Designing a small helical binder for a NUMOD4 motif-containing HNH endonuclease

A surface that mixes greasy and charged side chains sets a binder two tasks at once. It has to cover the nonpolar groups, and it has to do so without leaving nearby charges cut off from both water and a partner. This site, on a NUMOD4 motif-containing HNH endonuclease from Mycobacteriaceae, is such a surface, with aromatic and aliphatic residues lying among aspartates and arginines.

The target sequence is: MPNATAQESWRPIPGFEGFYDVSDQGRIRTVSRMVPTNGGQRRVAERIRTLDTNKAGYKIITLSKGGVRSVKSVHPLVLEAFVGPRPPGMEACHWDGDKGNNALSNLRWDTKRANEQDAVRVGARKLFADQAECPQGHERSEANTYRNPNTGAQMCRECSRIASRAWKAKHHPAREP

The starting binder, 64 residues long, is: MTDDEARRLLELARDGPPGPEFKEFMAEMFGVDPDDETETAIAATRAYVYARAALEERERRRRQ

Folding the sequences together gives this model.
Amino acid sequence: MPNATAQESWRPIPGFEGFYDVSDQGRIRTVSRMVPTNGGQRRVAERIRTLDTNKAGYKIITLSKGGVRSVKSVHPLVLEAFVGPRPPGMEACHWDGDKGNNALSNLRWDTKRANEQDAVRVGARKLFADQAECPQGHERSEANTYRNPNTGAQMCRECSRIASRAWKAKHHPAREP
Amino acid sequence: MTDDEARRLLELARDGPPGPEFKEFMAEMFGVDPDDETETAIAATRAYVYARAALEERERRRRQ
């Protein structure tokens, strides 16, 4: 199973272990489980849940446990499941400002002040993406440009290869005869 | 993490999601395989929280 395609990772939603998982791509699924019936037990199947959008544009879902329904925003659940509890004084934020893009790589915990400054940075990022070369001097050809399908960010493939090789050389020395 | 490392991390995150320089920094600081996208994102998010909190605390102290 080489990395021909990105593999979606799932973790239990905190407080809903055994009932719901959330993925690092912002999807939510029911967990397969047996529930009591009048005549015994029945299986509740695993199912990817459809998300709703609230008036502010955030993805939301209603989760049910023990007969209690809770409406949850999806992006904090992703961060809580993969990273950990919300830090004091911070909120869940989208790097690209797309409230529908809840991939873990597009999310962060940050202060309200820092998040408000992000809109200016996004504008500056677009200007740099139009340059003929990346900041390290590599050509921005179609062959050398990776576009993240979750965020839309454009990245230089050669810079990524250099970083990956540098990491592997430090942690896996003396590899091939 | 030192103050200089925290400032460097926030500078590398200024342009948004992890770029190549950010990934190299994370791999060197935390031993994360940059090809493991999920673990890189987890480590980056945790490091960012730490760096932001550390620098915000210093700013608060300067105002006192």
């Amino acid at each position: 199973m080489p990395n021909a395609t990105a593999q979606e990772s799932w973790r239990p939603i905190p407080g809903f272990e055994g009932f719901y998982d959330v993925s690092d791509q912002g999807r939510i699924r029911t967990v397969s489980r047996m529930v009591p019936t009048n005549g015994g037990q029945r299986r509740v199947a695993e199912r990817i849940r459809t998300l709703d959008t609230n008036k502010a544009g955030y993805k939301i879902i209603t989760l049910s446990k023990g007969g209690v329904r809770s409406v949850k925003s999806v992006h904090p659940l992703v961060l809580e499941a993969f990273v950990g509890p919300r830090p004091p004084g911070m909120e869940a934020c989208h790097w690209d400002g797309d409230k529908g893009n809840n991939a873990l790589s597009n999310l962060r915990w940050d202060t309200k002040r820092a998040n408000e400054q992000d809109a200016v940075r996004v504008g500056a990022r677009k200007l740099f993406a139009d340059q003929a070369e990346c900041p390290q001097g590599h050509e921005r050809s179609e062959a050398n440009t990776y576009r993240n399908p979750n965020t839309g960010a454009q990245m230089c493939r050669e810079c990524s290869r250099i970083a990956s090789r540098a990491w592997k050389a430090k942690h896996h020395p003396a590899r091939e005869p | 993490m030192t103050d200089d490392e925290a400032r460097r991390l926030l500078e590398l995150a200024r342009d948004g999601p992890p770029g190549p320089e950010f990934k190299e920094f994370m791999a060197e600081m935390f031993g994360v395989d940059p090809d493991d996208e999920t673990e890189t994102a987890i480590a980056a998010t945790r490091a960012y929280v730490y760096a932001r909190a550390a620098l915000e605390e210093r700013e608060r102290r300067r105002r006192q």

All structures and outcomes here are computed rather than measured, so any statement about binding is a prediction from a model of the interface.

The binder's third helix makes most of the starting contacts, running across the target's F82, V83, M90, W95, L104 and D110. Its first helix and the following loop also touch the target around W95 and R121. Each mutant is built from and compared with the parent, meaning the best design so far. Mutations always refer to the binder.

What does P18E+A27I+T38D do to the starting design? The modelled interface deteriorates sharply, and no reliable pose emerges. In the parent, loop residue P18 only grazes the target and A27 in the second helix has no lasting contact. T38, in the third helix, hydrogen-bonds to the target's S9 and D24 and rests against F82. An aspartate there would put one negative charge beside another, a plausible cause, although the other mutations could contribute.

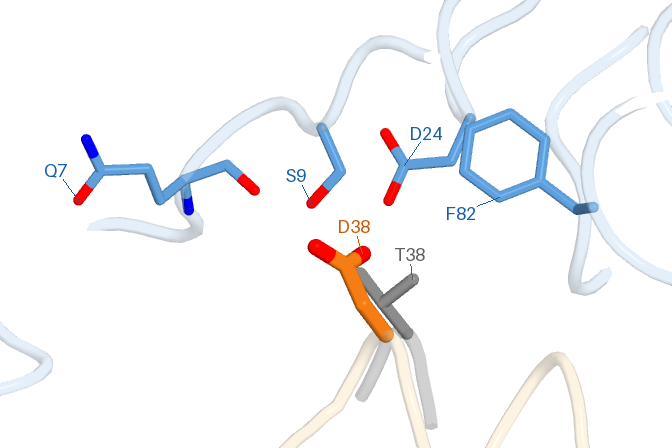
T38D near the target's S9, D24 and F82, with the old side chain in gray, the new one in orange and target residues in blue. Each close-up shows one of several predicted models, with close polar atoms joined by dashes; some don't hold up in repeat predictions, and the text doesn't count them.

How does D15A+A41L fare? The modelled interface comes out about level with the parent's. Leucine extends the contact at third-helix position 41 from the target's L104 to S105 as well. Meanwhile the pose shifts, and the first helix loses its backbone hydrogen bonds from positions 15 and 14 to the target's R125 and R121. Gain and loss may cancel.

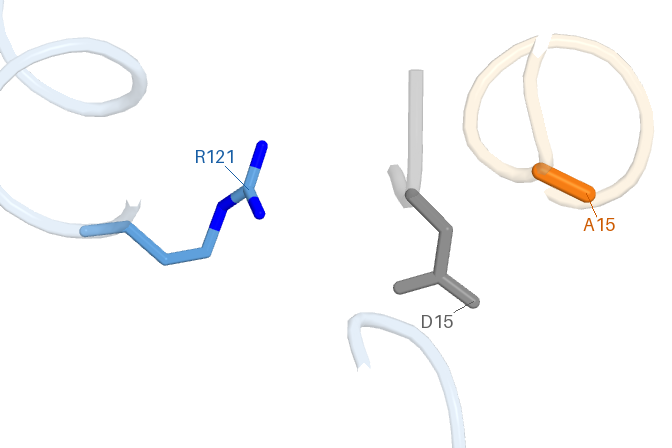
D15A, shown with the target's R121.

What about E28D+R46E? A large deterioration leaves the model without a dependable pose. E28 in the second helix only brushes the target's W167, but R46 in the third lies against the target's V83 and hydrogen-bonds to its backbone. Glutamate cannot donate that bond, which makes R46E the likelier culprit.

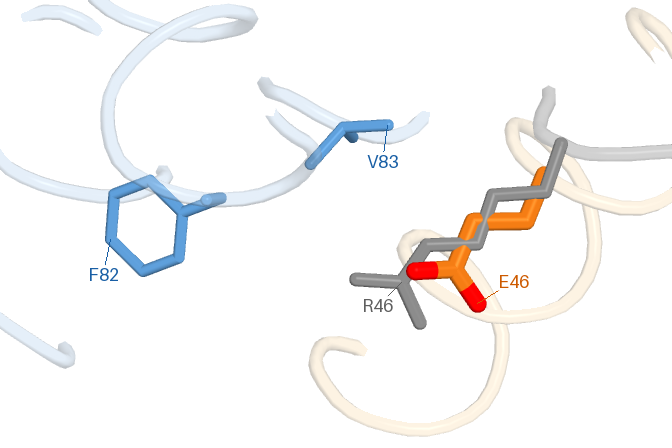
R46E beside the target's F82 and V83.

Where does A13G+Y48F lead? The modelled interface deteriorates. Phenylalanine keeps the third-helix tyrosine's packing against the target's W95, R108 and D110, but lacks the hydroxyl that bonded to D110. Glycine in the first helix all but loses alanine's contact with W95, and also tends to loosen helices. Either could be responsible, and small contact gains elsewhere do not compensate.

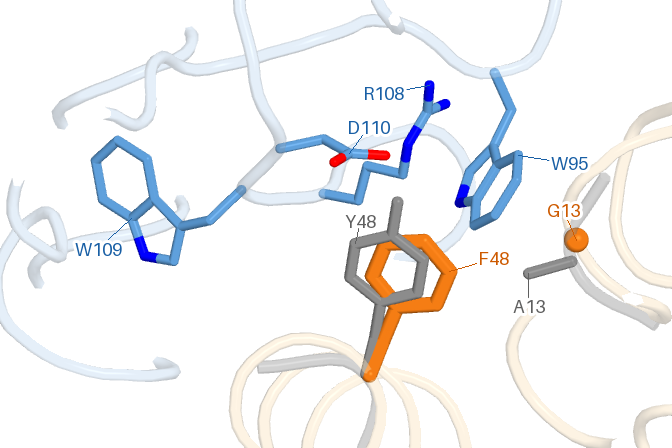
Y48F and A13G, with the target's W95, R108, W109 and D110.

What happens with D33M+Y48K? The modelled interface deteriorates badly, with no trustworthy placement of the binder. D33 is a loop residue with no steady partner, so suspicion falls on position 48. Lysine might seem a match for the target's D110, but its flexible chain offers no ring to lay against W95 and R108.

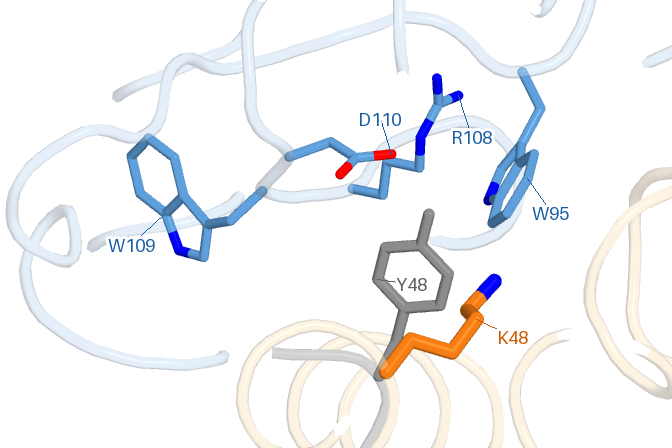
Y48K among the target's W95, R108, W109 and D110.

How does the third helix respond to T38V+A41L+Y50E? The modelled interface improves, and this mutant becomes the parent. In a shifted pose, valine gives up threonine's hydrogen bonds and sits against the target's D24 and F82, while L41 spans the target's L104 and S105. Position 50 has no stable contact before or after. Nonpolar coverage may suit this end of the site, but A41L has already appeared in a neutral mutant, and no single mutation can take the credit.

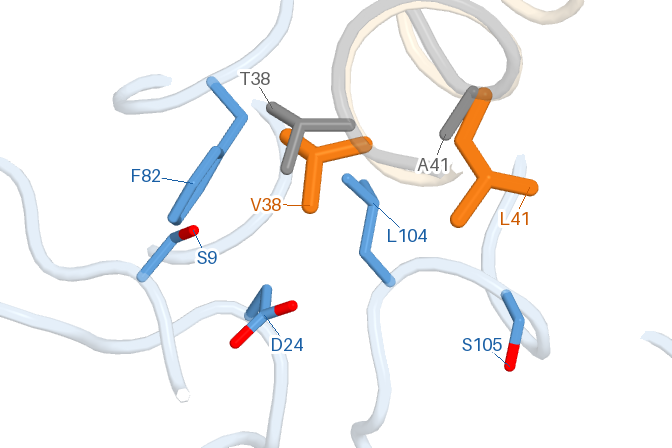
T38V and A41L with the target's S9, D24, F82, L104 and S105.

Does E24Q+L41I make a difference? The modelled interface is essentially unchanged. Isoleucine touches the same target residues as leucine, L104 and S105, and the binder's position 24, in the second helix, remains without a partner. A few contacts move elsewhere, but position 41 appears to accept either aliphatic shape.

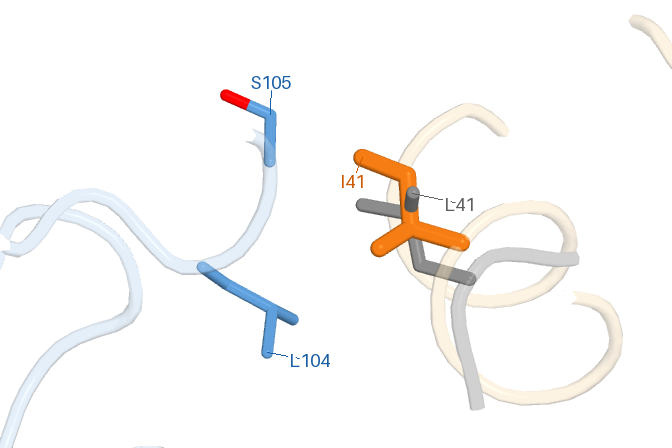
L41I against the target's L104 and S105.

What comes of D4E+D15E, which lengthens two acids in the first helix? There is no appreciable change in the modelled interface. The pose moves, and the previously idle position 4 forms a salt bridge with the target's K170. E15 keeps the salt bridge to the target's R125 and backbone bond to N148 that D15 makes in the current parent. The added ion pair may be too exposed to water to count for much.

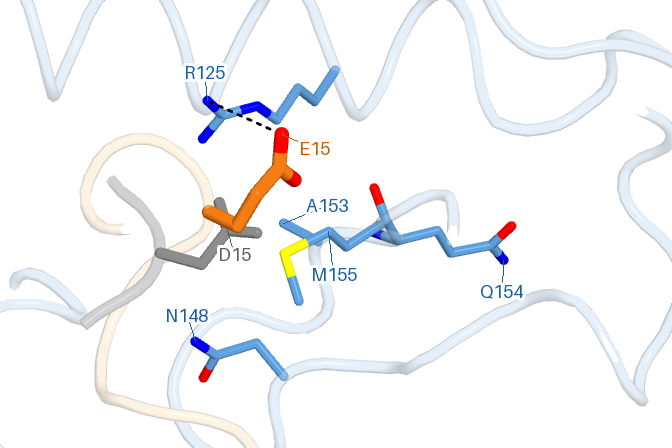
D15E with the target's R125, N148 and M155.

How does G19A+R52E turn out? The modelled interface deteriorates severely, and the binder finds no convincing pose. R52 in the third helix lies along the target's M90 and T111 and forms a salt bridge with D110. Glutamate would turn that attraction into repulsion. G19 has no steady contact, though replacing a loop glycine could also strain the backbone.

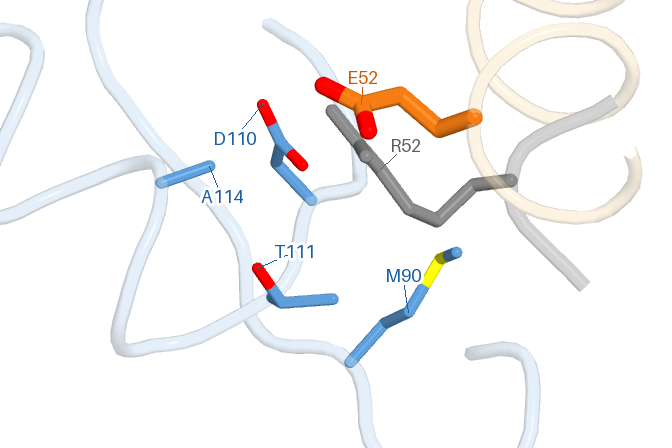
R52E near the target's M90, D110, T111 and A114.

What is the effect of A13M+A53L? An improvement in the modelled interface makes this the new parent. L53 in the third helix settles against the target's M90, which alanine hardly reached, a natural pairing of nonpolar side chains. M13, despite its size, only skims the target's W95, where alanine had packed. The pose also shifts, adding contacts that include a salt bridge from the binder's E21 to the target's R157, so the gain may have several sources.

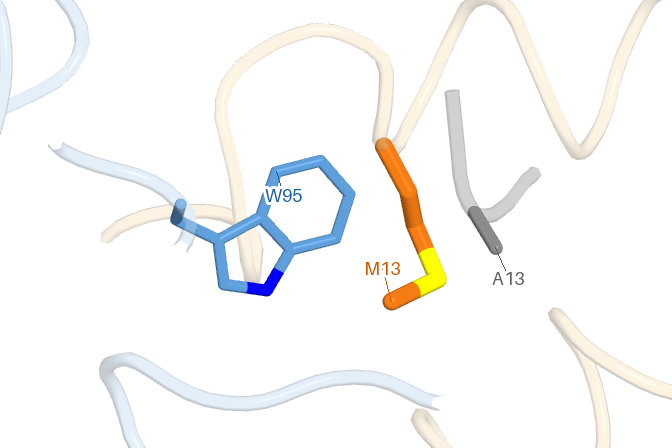
A13M beside the target's W95.

And L41F+Y48R+L53I? The modelled interface deteriorates so far that no pose can be trusted. All three positions pack in the parent: L41 on the target's L104 and S105, Y48 on W95, R108 and D110, and L53 on M90. The blame cannot be divided, but the result resembles the earlier replacement of Y48 by a positive side chain.

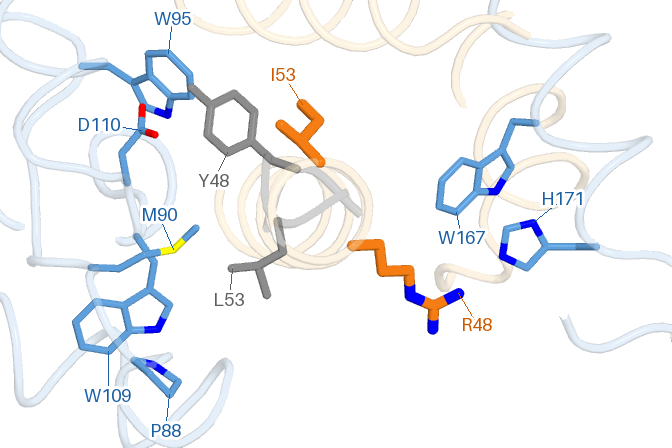
Y48R and L53I, with target residues including M90, W95, W109 and D110.

What does M29I+T45Y bring? The modelled interface holds about steady. Threonine, midway along the third helix, touches only the target's V83. Tyrosine also reaches L104 and L107, and hydrogen-bonds to W95 and the backbone of L104, S105 and L107. In the second helix, position 29 trades the target's W167 for H172. The contacts do not explain why so much new bonding yields no net gain.

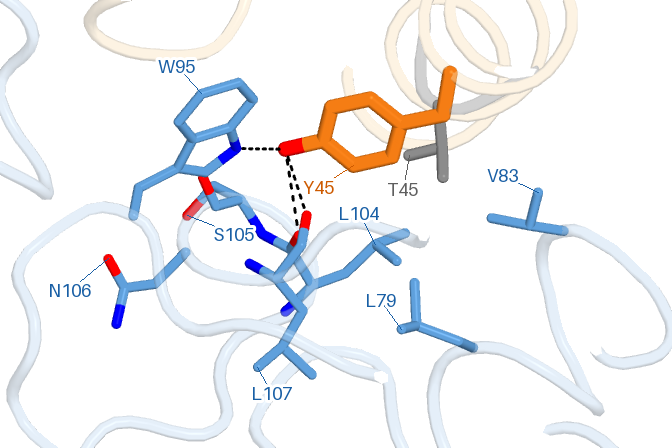
T45Y with the target's V83, W95, L104, S105 and L107.

What follows from E37G+E39P, near the start of the third helix? The modelled interface deteriorates. Position 37 has no lasting contact either way, but proline removes E39's salt bridge with the target's R11. Contacts farther off rearrange too, and the binder's E21 loses the target's R157. The lost ion pairs may matter, as may placing a glycine and a proline so close together in a helix.

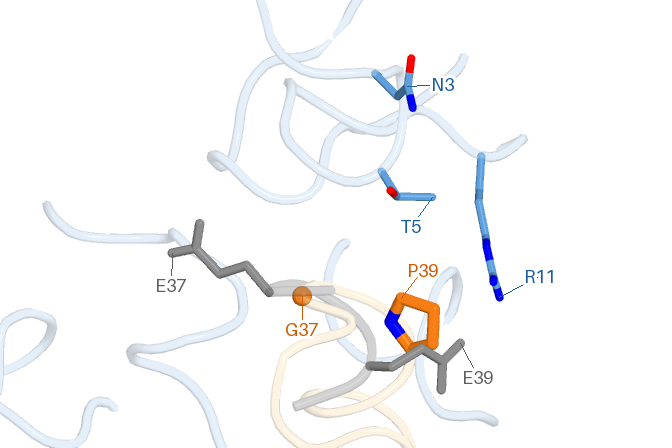
E39P and E37G with the target's N3, T5 and R11.

How does D15A+T45N compare? The modelled interface improves, and both mutations are carried forward. Alanine gives up D15's links to the target's R125, A153 and N148, while asparagine touches the target's V83 as threonine did. The pose shifts so that the binder's L10 and R14 lie against the target's W95, and R14 forms a salt bridge with D118. Releasing position 15 may let the first helix reseat, though D15A was also part of a neutral mutant on the starting design.

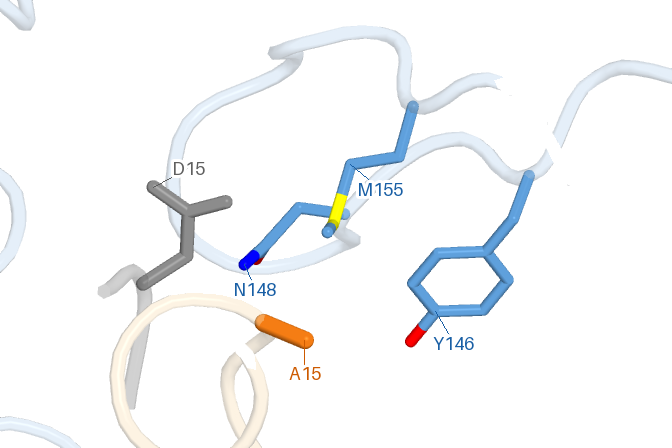
D15A with the target's Y146, N148 and M155.

Does E5R+E11D alter anything? The modelled interface stays much as it was. Neither first-helix position holds a contact before or after, which probably explains why even a charge reversal is tolerated.

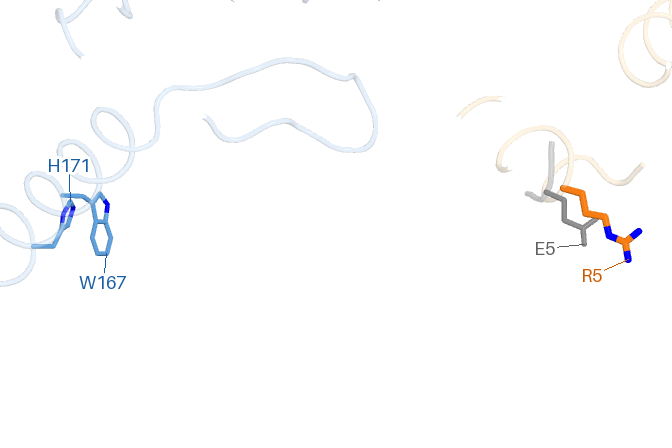
E5R, shown with the target's W167 and H171.

What about E5K+R52H? Here the modelled interface deteriorates. Position 5 is again uninvolved. Histidine still touches the target's M90, but loses arginine's salt bridge to D110 and its contacts with T111 and A114. As the pose shifts, the binder's Y48 also leaves the target's W95 and R108. Arginine's reach and charge seem to help hold its neighbor in place.

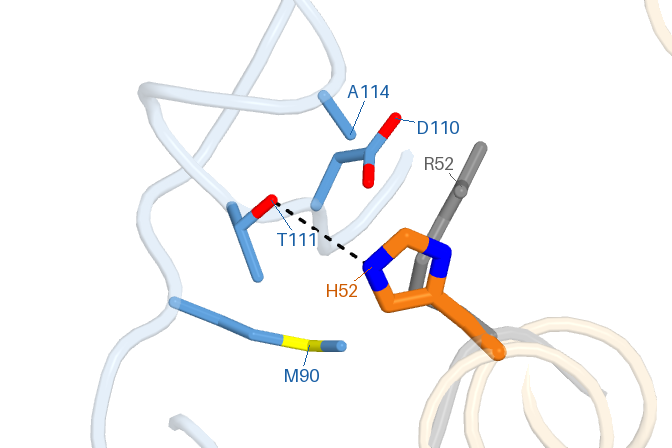
R52H with the target's M90, D110, T111 and A114.

What does E11R+E37P do? The modelled interface improves, giving a new parent. Neither new side chain makes a steady contact, and the old E37 only grazed the target's A6. The binder's P17 gains a contact with the target's S105, but that hardly explains the result. Proline can suit the beginning of a helix, and both mutations make the binder less negative, so the effect may be indirect.

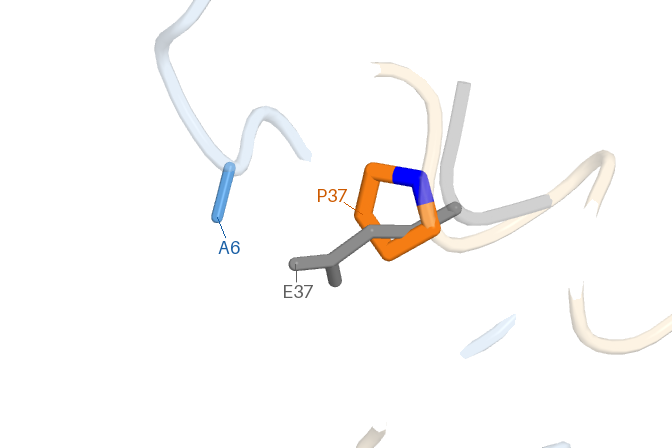
E37P near the target's A6.

How does N45T+R52N fare? The modelled interface deteriorates steeply. Threonine keeps the contact with the target's V83, but N52 scarcely reaches D110 and loses M90, T111 and A114. The binder's L10 also leaves the target's W95, and R14 loses D118, while a regained salt bridge from E39 to the target's R11 does not rescue it. Since earlier parents carried T45, losing R52 is the more probable cause.

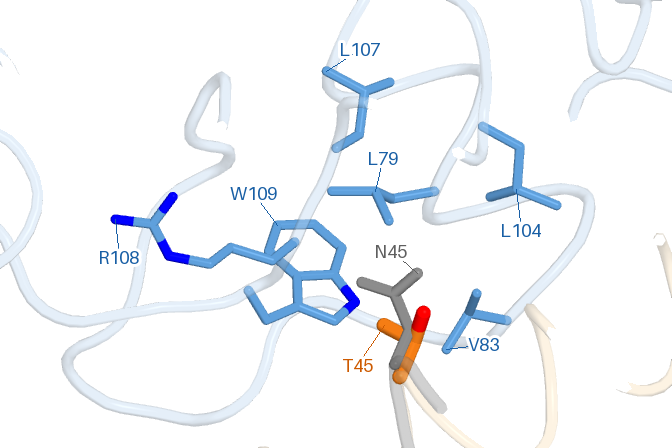
N45T with target residues including V83, L104 and L107.

The best design overall is therefore the E11R+E37P mutant, which differs from the start by E11R+A13M+D15A+E37P+T38V+A41L+T45N+Y50E+A53L. Its modelled interface is greatly improved and is predicted with confidence.

Its sequence is: MTDDEARRLLRLMRAGPPGPEFKEFMAEMFGVDPDDPVETLIAANRAYVEARLALEERERRRRQ

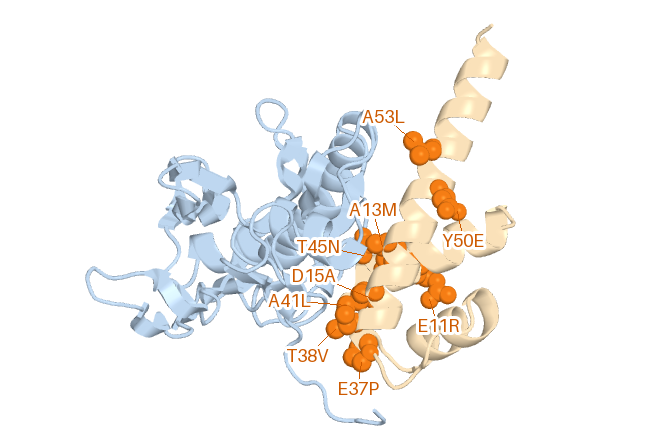
The final complex, with the target in pale blue, the binder in pale orange and side chains that differ from the start as orange spheres.

For this target, the predictions favor a helix with nonpolar packing and a few well-placed polar groups. On the binder, that means V38 and I42 against the target's F82, leucine or isoleucine at 41 against L104 and S105, and V49 and L53 against M90. Position 45, over the target's V83, tolerates several side chains. The binder's R46 bonds to the backbone of V83, while Y48 and R52 both engage the target's D110, the tyrosine supplying a ring and a hydroxyl and the arginine length and positive charge. From the first helix, L10, M13 and R14 cover the target's W95, with R14 also pairing with D118.

The predictions argue against acids at binder positions 38, 46 and 52, a positive residue in place of Y48, a shorter one in place of R52, and glycine at 37 together with proline at 39. Every mutant that replaces R46, Y48 or R52 deteriorates, although each carries other mutations too, so these are the residues to keep. Extra contacts, whether at position 45 or at the rim, do not by themselves bring stronger predicted binding.